The target is a bacterial nucleoside 2-deoxyribosyltransferase. Its site consists mainly of the exposed face of one helix, part of a neighboring helix and the C-terminal tail.

Target sequence: MTLPEYVYVASSWRNPMQDAVVAVLRAAGIECYDFKNPEGGTGFAWSSIDPDWMNWTSAEYIAALEHPLAIAGYESDFNAMQRADTFVLVLPCGRSAHLELGWAVGQGKRTAILTRNGEEPELMARMADHISSSVHDLLGWLGVED

Starting minibinder, 68 residues: MPEAQRKIVQIALDVLDNFDGDAEKLKGDFIERYKPYVSPDDKEAHANVDMVLKSFDKDIEAERLKQQ

Here is the predicted structure of the unmutated complex.
Amino acid sequence: MTLPEYVYVASSWRNPMQDAVVAVLRAAGIECYDFKNPEGGTGFAWSSIDPDWMNWTSAEYIAALEHPLAIAGYESDFNAMQRADTFVLVLPCGRSAHLELGWAVGQGKRTAILTRNGEEPELMARMADHISSSVHDLLGWLGVED
Amino acid sequence: MPEAQRKIVQIALDVLDNFDGDAEKLKGDFIERYKPYVSPDDKEAHANVDMVLKSFDKDIEAERLKQQ
Repeated sequence: MTLPEYVYVASSWRNPMQDAVVAVLRAAGIECYDFKNPEGGTGFAWSSIDPDWMNWTSAEYIAALEHPLAIAGYESDFNAMQRADTFVLVLPCGRSAHLELGWAVGQGKRTAILTRNGEEPELMARMADHISSSVHDLLGWLGVED
Repeated sequence: MPEAQRKIVQIALDVLDNFDGDAEKLKGDFIERYKPYVSPDDKEAHANVDMVLKSFDKDIEAERLKQQ
């Protein structure tokens, strides 16, 4: 199995394991997208639009999706999603990362989930090509030799 | 892949799979284990080590923020 050309790493800002997974993939010679640091910058945060975002009404949320920062953040992530041949979802994560994985499955991309003890079961995870409970297993599935 | 890089990756995977939430221990265990496999003049291997260590520093910072 050949190594993937570009891996989209989907996770959440609150998951420190995501940064470690990105670093290990790159050390293994795999190019990947880090949504926290897209092309050397910082990722999208709602607080950059409005520090009070957690109190938004639904109308404010809908309007915020049209903000230039939201559009730019969306396009950065979506362009990387289109480029990637492989997606890795690193749990725990928020709802957006699950949407990204689901899209990837629908596109026929190669998909894996890295889960850990304590994660709530998710039935639709069955759509992924592989589910790993260790970083060793994940890297082996991606084609990194032992 | 060069042998040093392979060992760096292998050791990083081992410490991550044993990660118990103590990011300082994670970093310390990695540092102790990689040194025999990376010569002081191997610039590429040290760049990979630095990249992994930087990610562990982010894990340490994230752990500190949980105390807020």

Binder helix 3 lay along target P16 to A27, while binder helix 1 bridged from target A20, V24 and A28 to V135, H136 and L139. Each design made one or more swaps in the template, meaning the best binder so far. All structures and outcomes here are computed predictions, and real binding may differ.

## Design 1: S55T

Binder S55, in helix 3, rested against target D19. With threonine there, the design underperformed the template in silico by a wide margin. No reliable binding pose emerged, possibly because the helices sat too close to admit an extra methyl group.

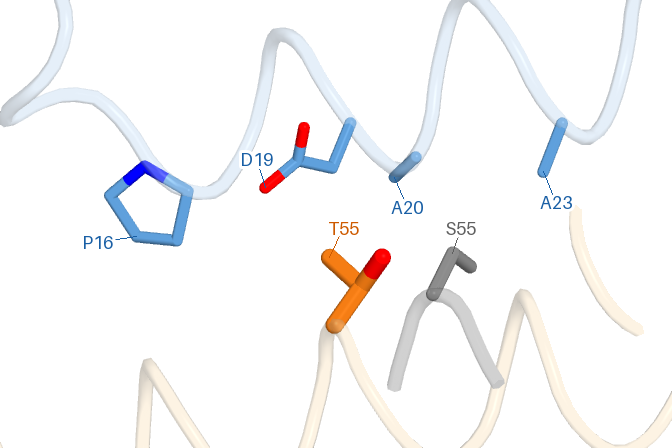
S55T near target P16, D19, A20 and A23, with the old side chain gray, the new one orange and target residues blue. The close-ups each come from a single predicted structure, whose polar contacts are dashed; only those that persist from model to model count as bonds in the text.

## Design 2: Q10V

Binder Q10, in helix 1, only grazed target H136. The valine variant heavily underperformed in silico and could not be placed with confidence. So slight a contact does not explain the loss, though valine's low helix propensity may have contributed.

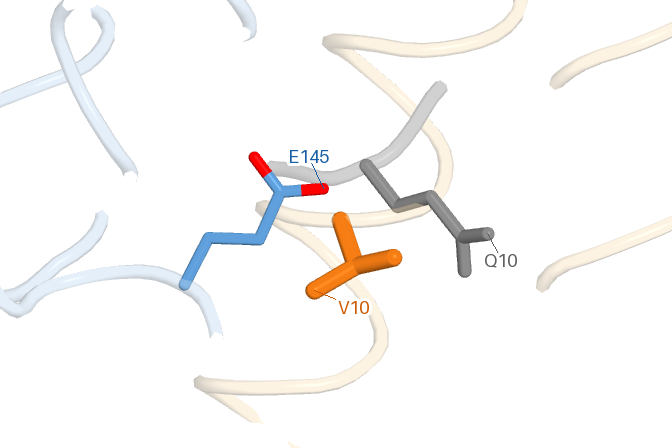
Q10V shown with target E145.

## Design 3: M51E

Binder M51, in helix 3, lay across target A23, R26 and A27. Swapping in glutamate made the design underperform severely in silico, leaving its pose uncertain. Although glutamate could in principle pair with R26, its charge probably suited the neighboring alanines poorly.

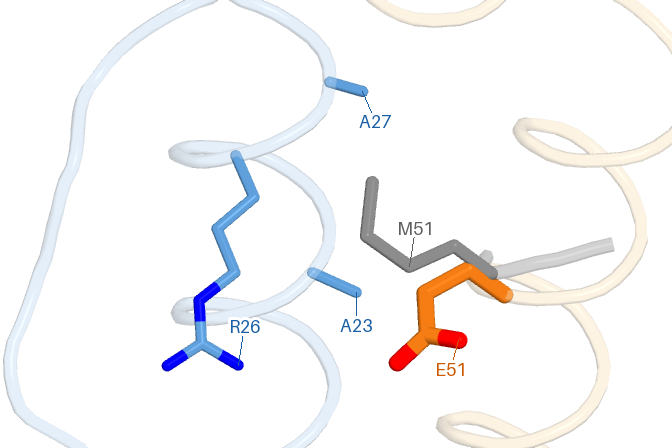
M51E beside target A23, R26 and A27.

## Design 4: M1V/D17V

The binder's N-terminal M1 touched target A28. Its D17, in helix 1, sat against target S134 and V135 and hydrogen-bonded to the backbone of V135 and H136. In silico, the pair greatly underperformed the template, and no dependable complex was predicted. Valine's side chain cannot make those hydrogen bonds, so D17V is the likelier cause, but neither swap was tested alone.

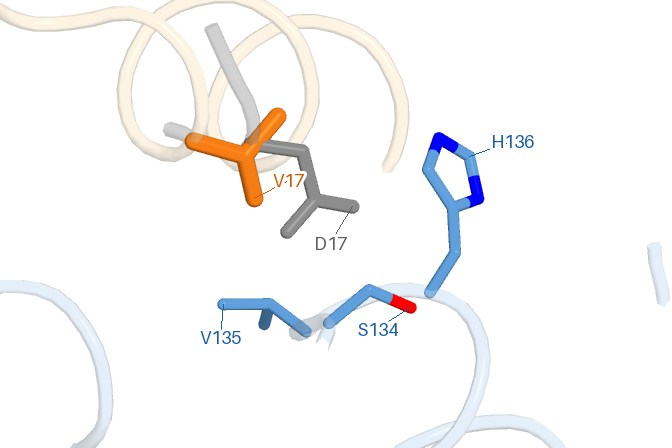
D17V laid onto the template's pose, with target S134, V135 and H136.

## Design 5: V52I

Binder V52, in helix 3, made only glancing contact with target A23 and A27. Isoleucine outperformed it in silico by a large margin, and this design became the template. I52 touched the same alanines just as lightly, but binder F56 now settled against target A20. The extra carbon may have improved how helix 3 was seated.

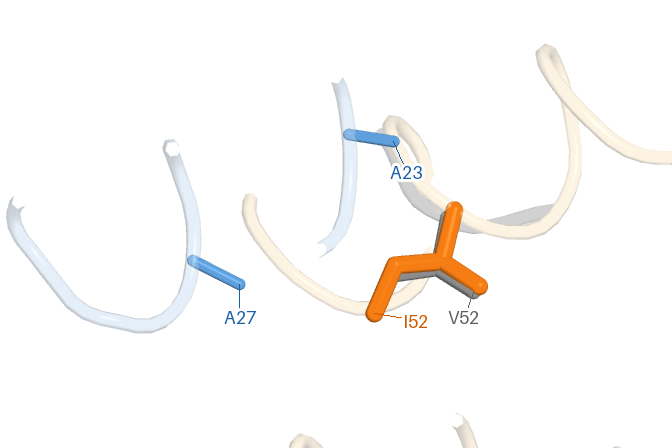
V52I facing target A23 and A27.

## Design 6: L13A

Binder L13, in helix 1, reached target V24, V135, H136 and L139. The alanine design outperformed the template in silico and was carried forward. A13 kept only the V135 contact, while binder L16 also reached V135 and binder D59 was no longer close to the like charge of target D19. A smaller side chain plausibly let the whole binder settle more comfortably.

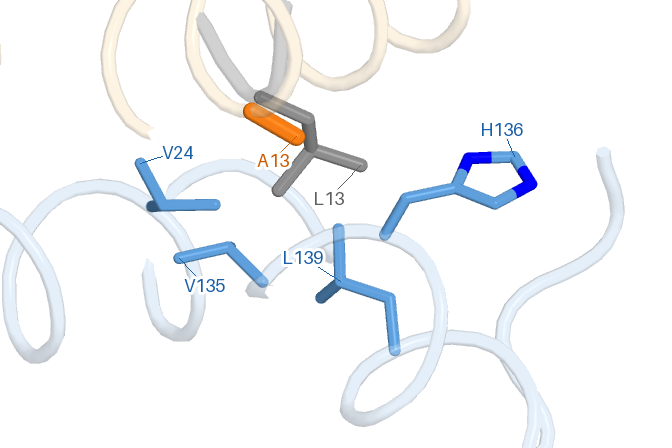
L13A among target V24, V135, H136 and L139.

## Design 7: L16F

Binder L16, in helix 1, leaned on target A20 and V135. Phenylalanine performed about the same in silico, so leucine stayed. The ring kept those contacts and added target M17 and V21, which suggests there was room for more bulk but little to gain from it.

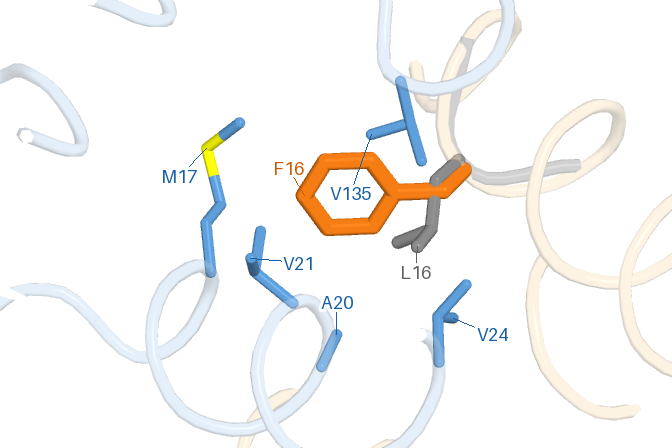
L16F with target M17, A20, V21, V24 and V135.

## Design 8: N48F/M51Y

In binder helix 3, N48 touched target A27 and M51 covered target A23, R26 and A27. The double swap roughly matched the template in silico and was not kept. F48 still met A27, while Y51 contacted A23 and R26 and hydrogen-bonded to the latter. The pose shifted, bringing new contacts with target W13, P16 and R116 but losing others, including the salt bridge from binder K58 to target D19. Gains and losses may have cancelled.

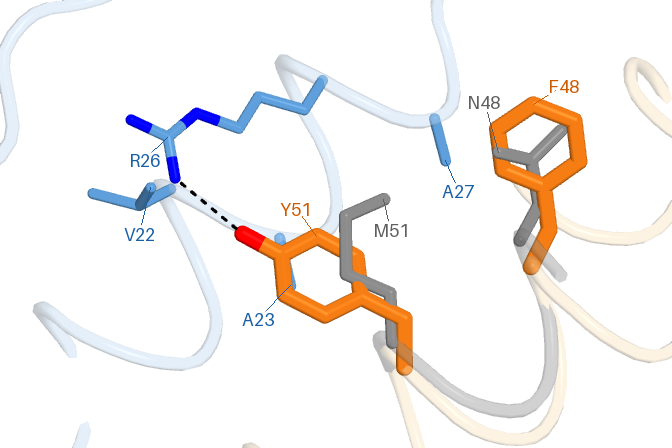
N48F/M51Y along target V22, A23, R26 and A27.

## Design 9: S55H

In this template, binder S55 nestled against target D19 and A20. Histidine underperformed drastically in silico. It touched target D19 and A23, while binder L16 lost target V135 and binder I52 drew away from target A23. As with threonine, a larger residue probably wedged the surfaces apart.

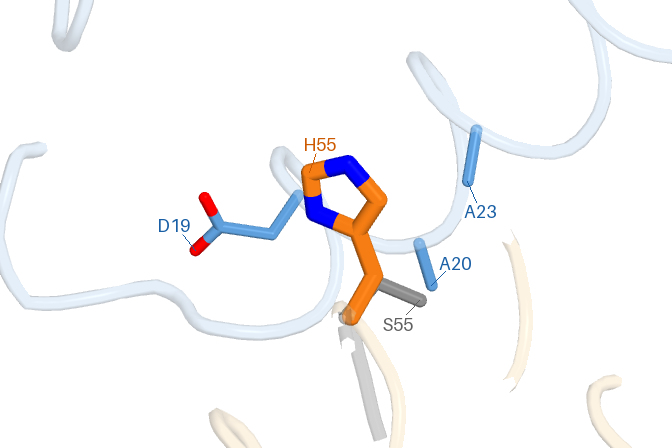
S55H next to target D19, A20 and A23.

## Design 10: M51L

Binder M51 spanned target A23, R26 and A27. With leucine, the design was about level in silico, and the template stood. L51 reached only R26; binder I52 gained contact with target A27, and binder F56 lost target A20. Unlike glutamate, another nonpolar residue was apparently an adequate substitute.

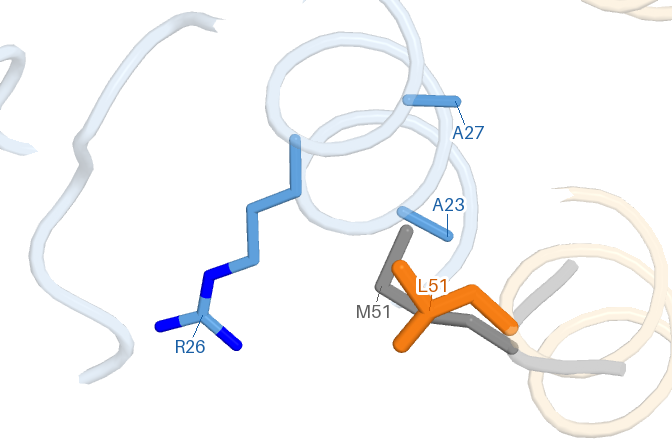
M51L opposite target A23, R26 and A27.

## Design 11: V9G/M51Q

Binder V9, in helix 1, sat on target A27 and A28, adjoining the patch under binder M51. Together these swaps strongly underperformed in silico. G9 and Q51 hardly reached the target, and binder Q5, R6 and Q10 rearranged their contacts. Losing nonpolar cover around target A27 is a likely reason, and glycine may also have loosened the helix, but the two swaps' effects cannot be separated.

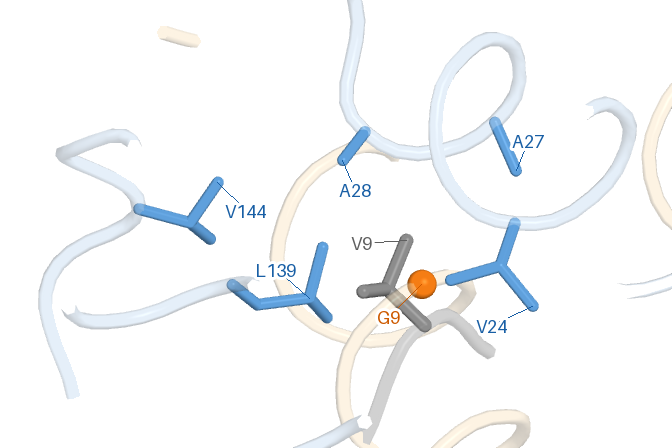
V9G with target V24, A27, A28, L139 and V144.

## Design 12: Q5A

Binder Q5, early in helix 1, touched target A27 and hydrogen-bonded to its backbone. Alanine made little difference in silico and was not adopted. A5 merely brushed A27, so this bond at the interface's edge seemed dispensable.

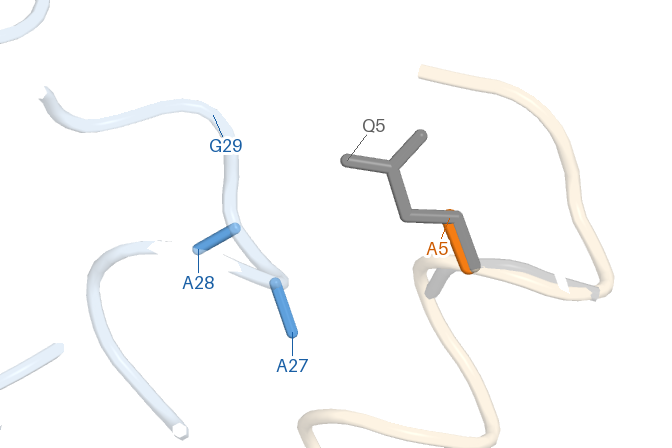
Q5A near target A27, A28 and G29.

## Design 13: A12E

Binder A12, in helix 1, was just within reach of target V24. The glutamate design came out on par in silico, leaving the template unchanged. E12 lay against V24 and made a hydrogen bond to its backbone. Binder F19 and D59 gained contacts while N48, I52 and S55 lost some, perhaps an even trade.

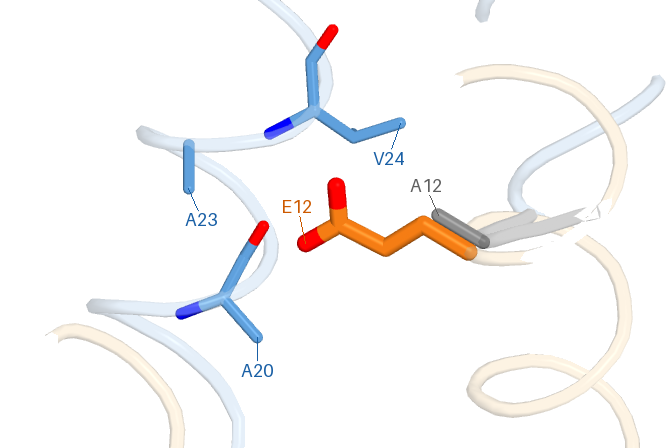
A12E beside target A20, A23 and V24.

## Design 14: F56Y/D59M

In binder helix 3, F56 rested on target A20 and D59 on target P16. This pair outperformed the template in silico and replaced it. Y56 only skimmed A20, but M59 covered target P16 and M17, and binder A62 closed onto P16. At the other end, binder M1 and Q5 lost some packing. Replacing a charge beside a nonpolar patch plausibly helped, although neither swap was isolated.

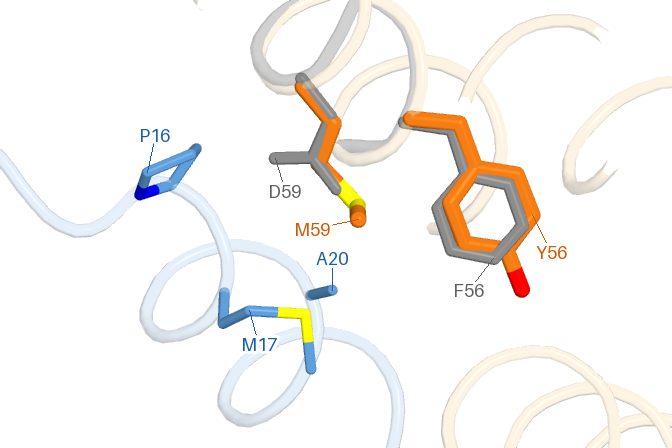
F56Y/D59M with target P16, M17 and A20.

## Design 15: M51L

In the new template, binder M51 still lay over target A23, R26 and A27. Leucine again roughly tied in silico and was not retained. It contacted only R26, with binder I52 picking up target A27, which may have compensated. Binder M59 lost touch with target M17.

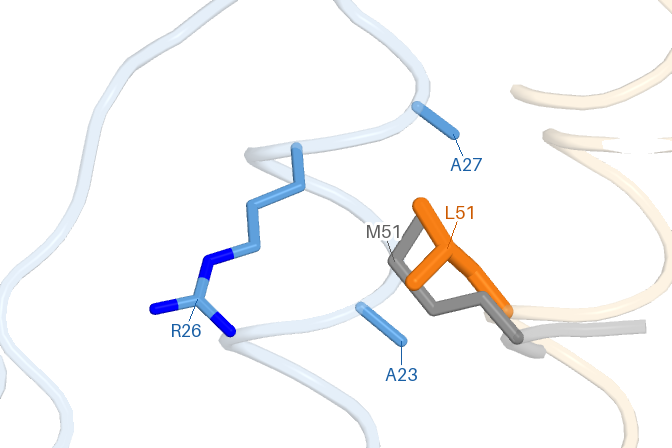
M51L alongside target A23, R26 and A27.

## Design 16: M59L

Binder M59 covered target P16 and M17. In silico, leucine neither outperformed nor underperformed it appreciably, so methionine stayed. L59 made the same contacts, suggesting that nonpolar character mattered more here than exact shape.

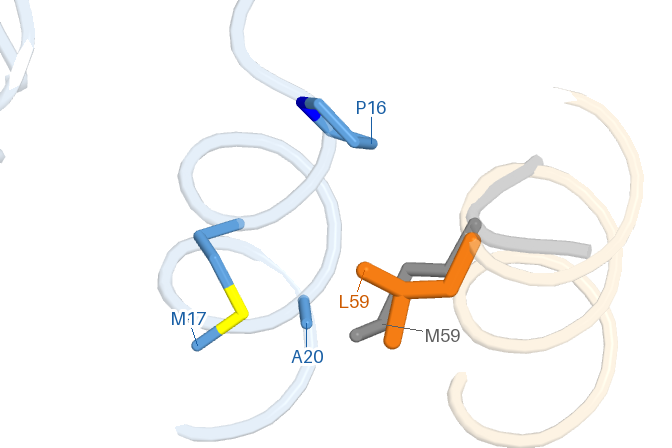
M59L near target P16, M17 and A20.

## Design 17: V9I/F19Y

Binder V9 sat on target A27 and A28, while F19, in a binder loop, lightly touched target M17 and R116. The result was comparable to the template in silico, and neither swap was kept. I9 held the same alanines and Y19 rested against R116. Both conservative changes seemed to fit without adding much.

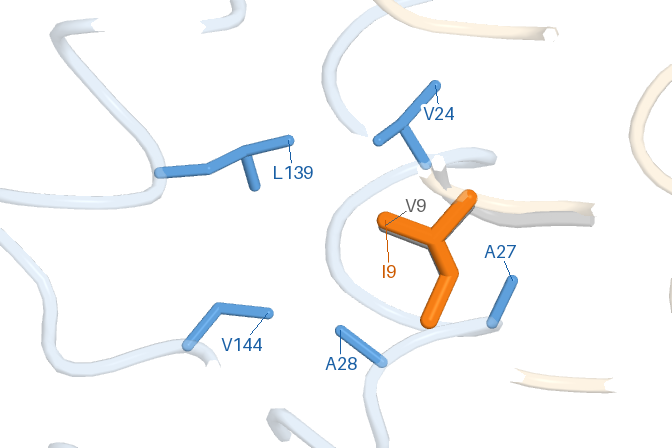
V9I with target V24, A27, A28, L139 and V144.

## The best design and the target's preferences

The best overall was design 14, which carried L13A/V52I/F56Y/D59M and far outperformed the start in silico, with a confidently predicted interface.

Final sequence: MPEAQRKIVQIAADVLDNFDGDAEKLKGDFIERYKPYVSPDDKEAHANVDMILKSYDKMIEAERLKQQ

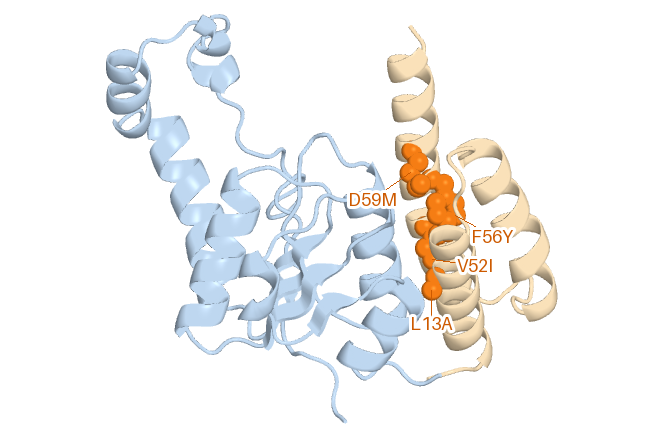
The final complex, with the target pale blue, the binder pale orange and side chains that differ from the start as orange spheres.

The predictions favor two binder helices fitted closely over the target's alanine-rich face. They favor nonpolar side chains at binder position 9 (valine or isoleucine, over target A27 and A28), position 16 (leucine or phenylalanine, at target A20 and V135) and position 51 (methionine or leucine, by target R26). Isoleucine is preferred to valine at 52, and methionine or leucine at 59, tested alongside Y56, suits target P16 and M17. Binder positions 13 and 55 do best small, as alanine and serine.

The best model also retains polar links from binder D17 to the target backbone at V135 and H136, and from binder K58 to target D19, though a design that lost this salt bridge held level. The predictions argue against enlarging binder S55, placing an acid at 51 or valine at 10, and making the paired swaps M1V/D17V or V9G/M51Q. Extra contacts alone did not reliably help, so the models favor choosing each side chain to let both helices sit close.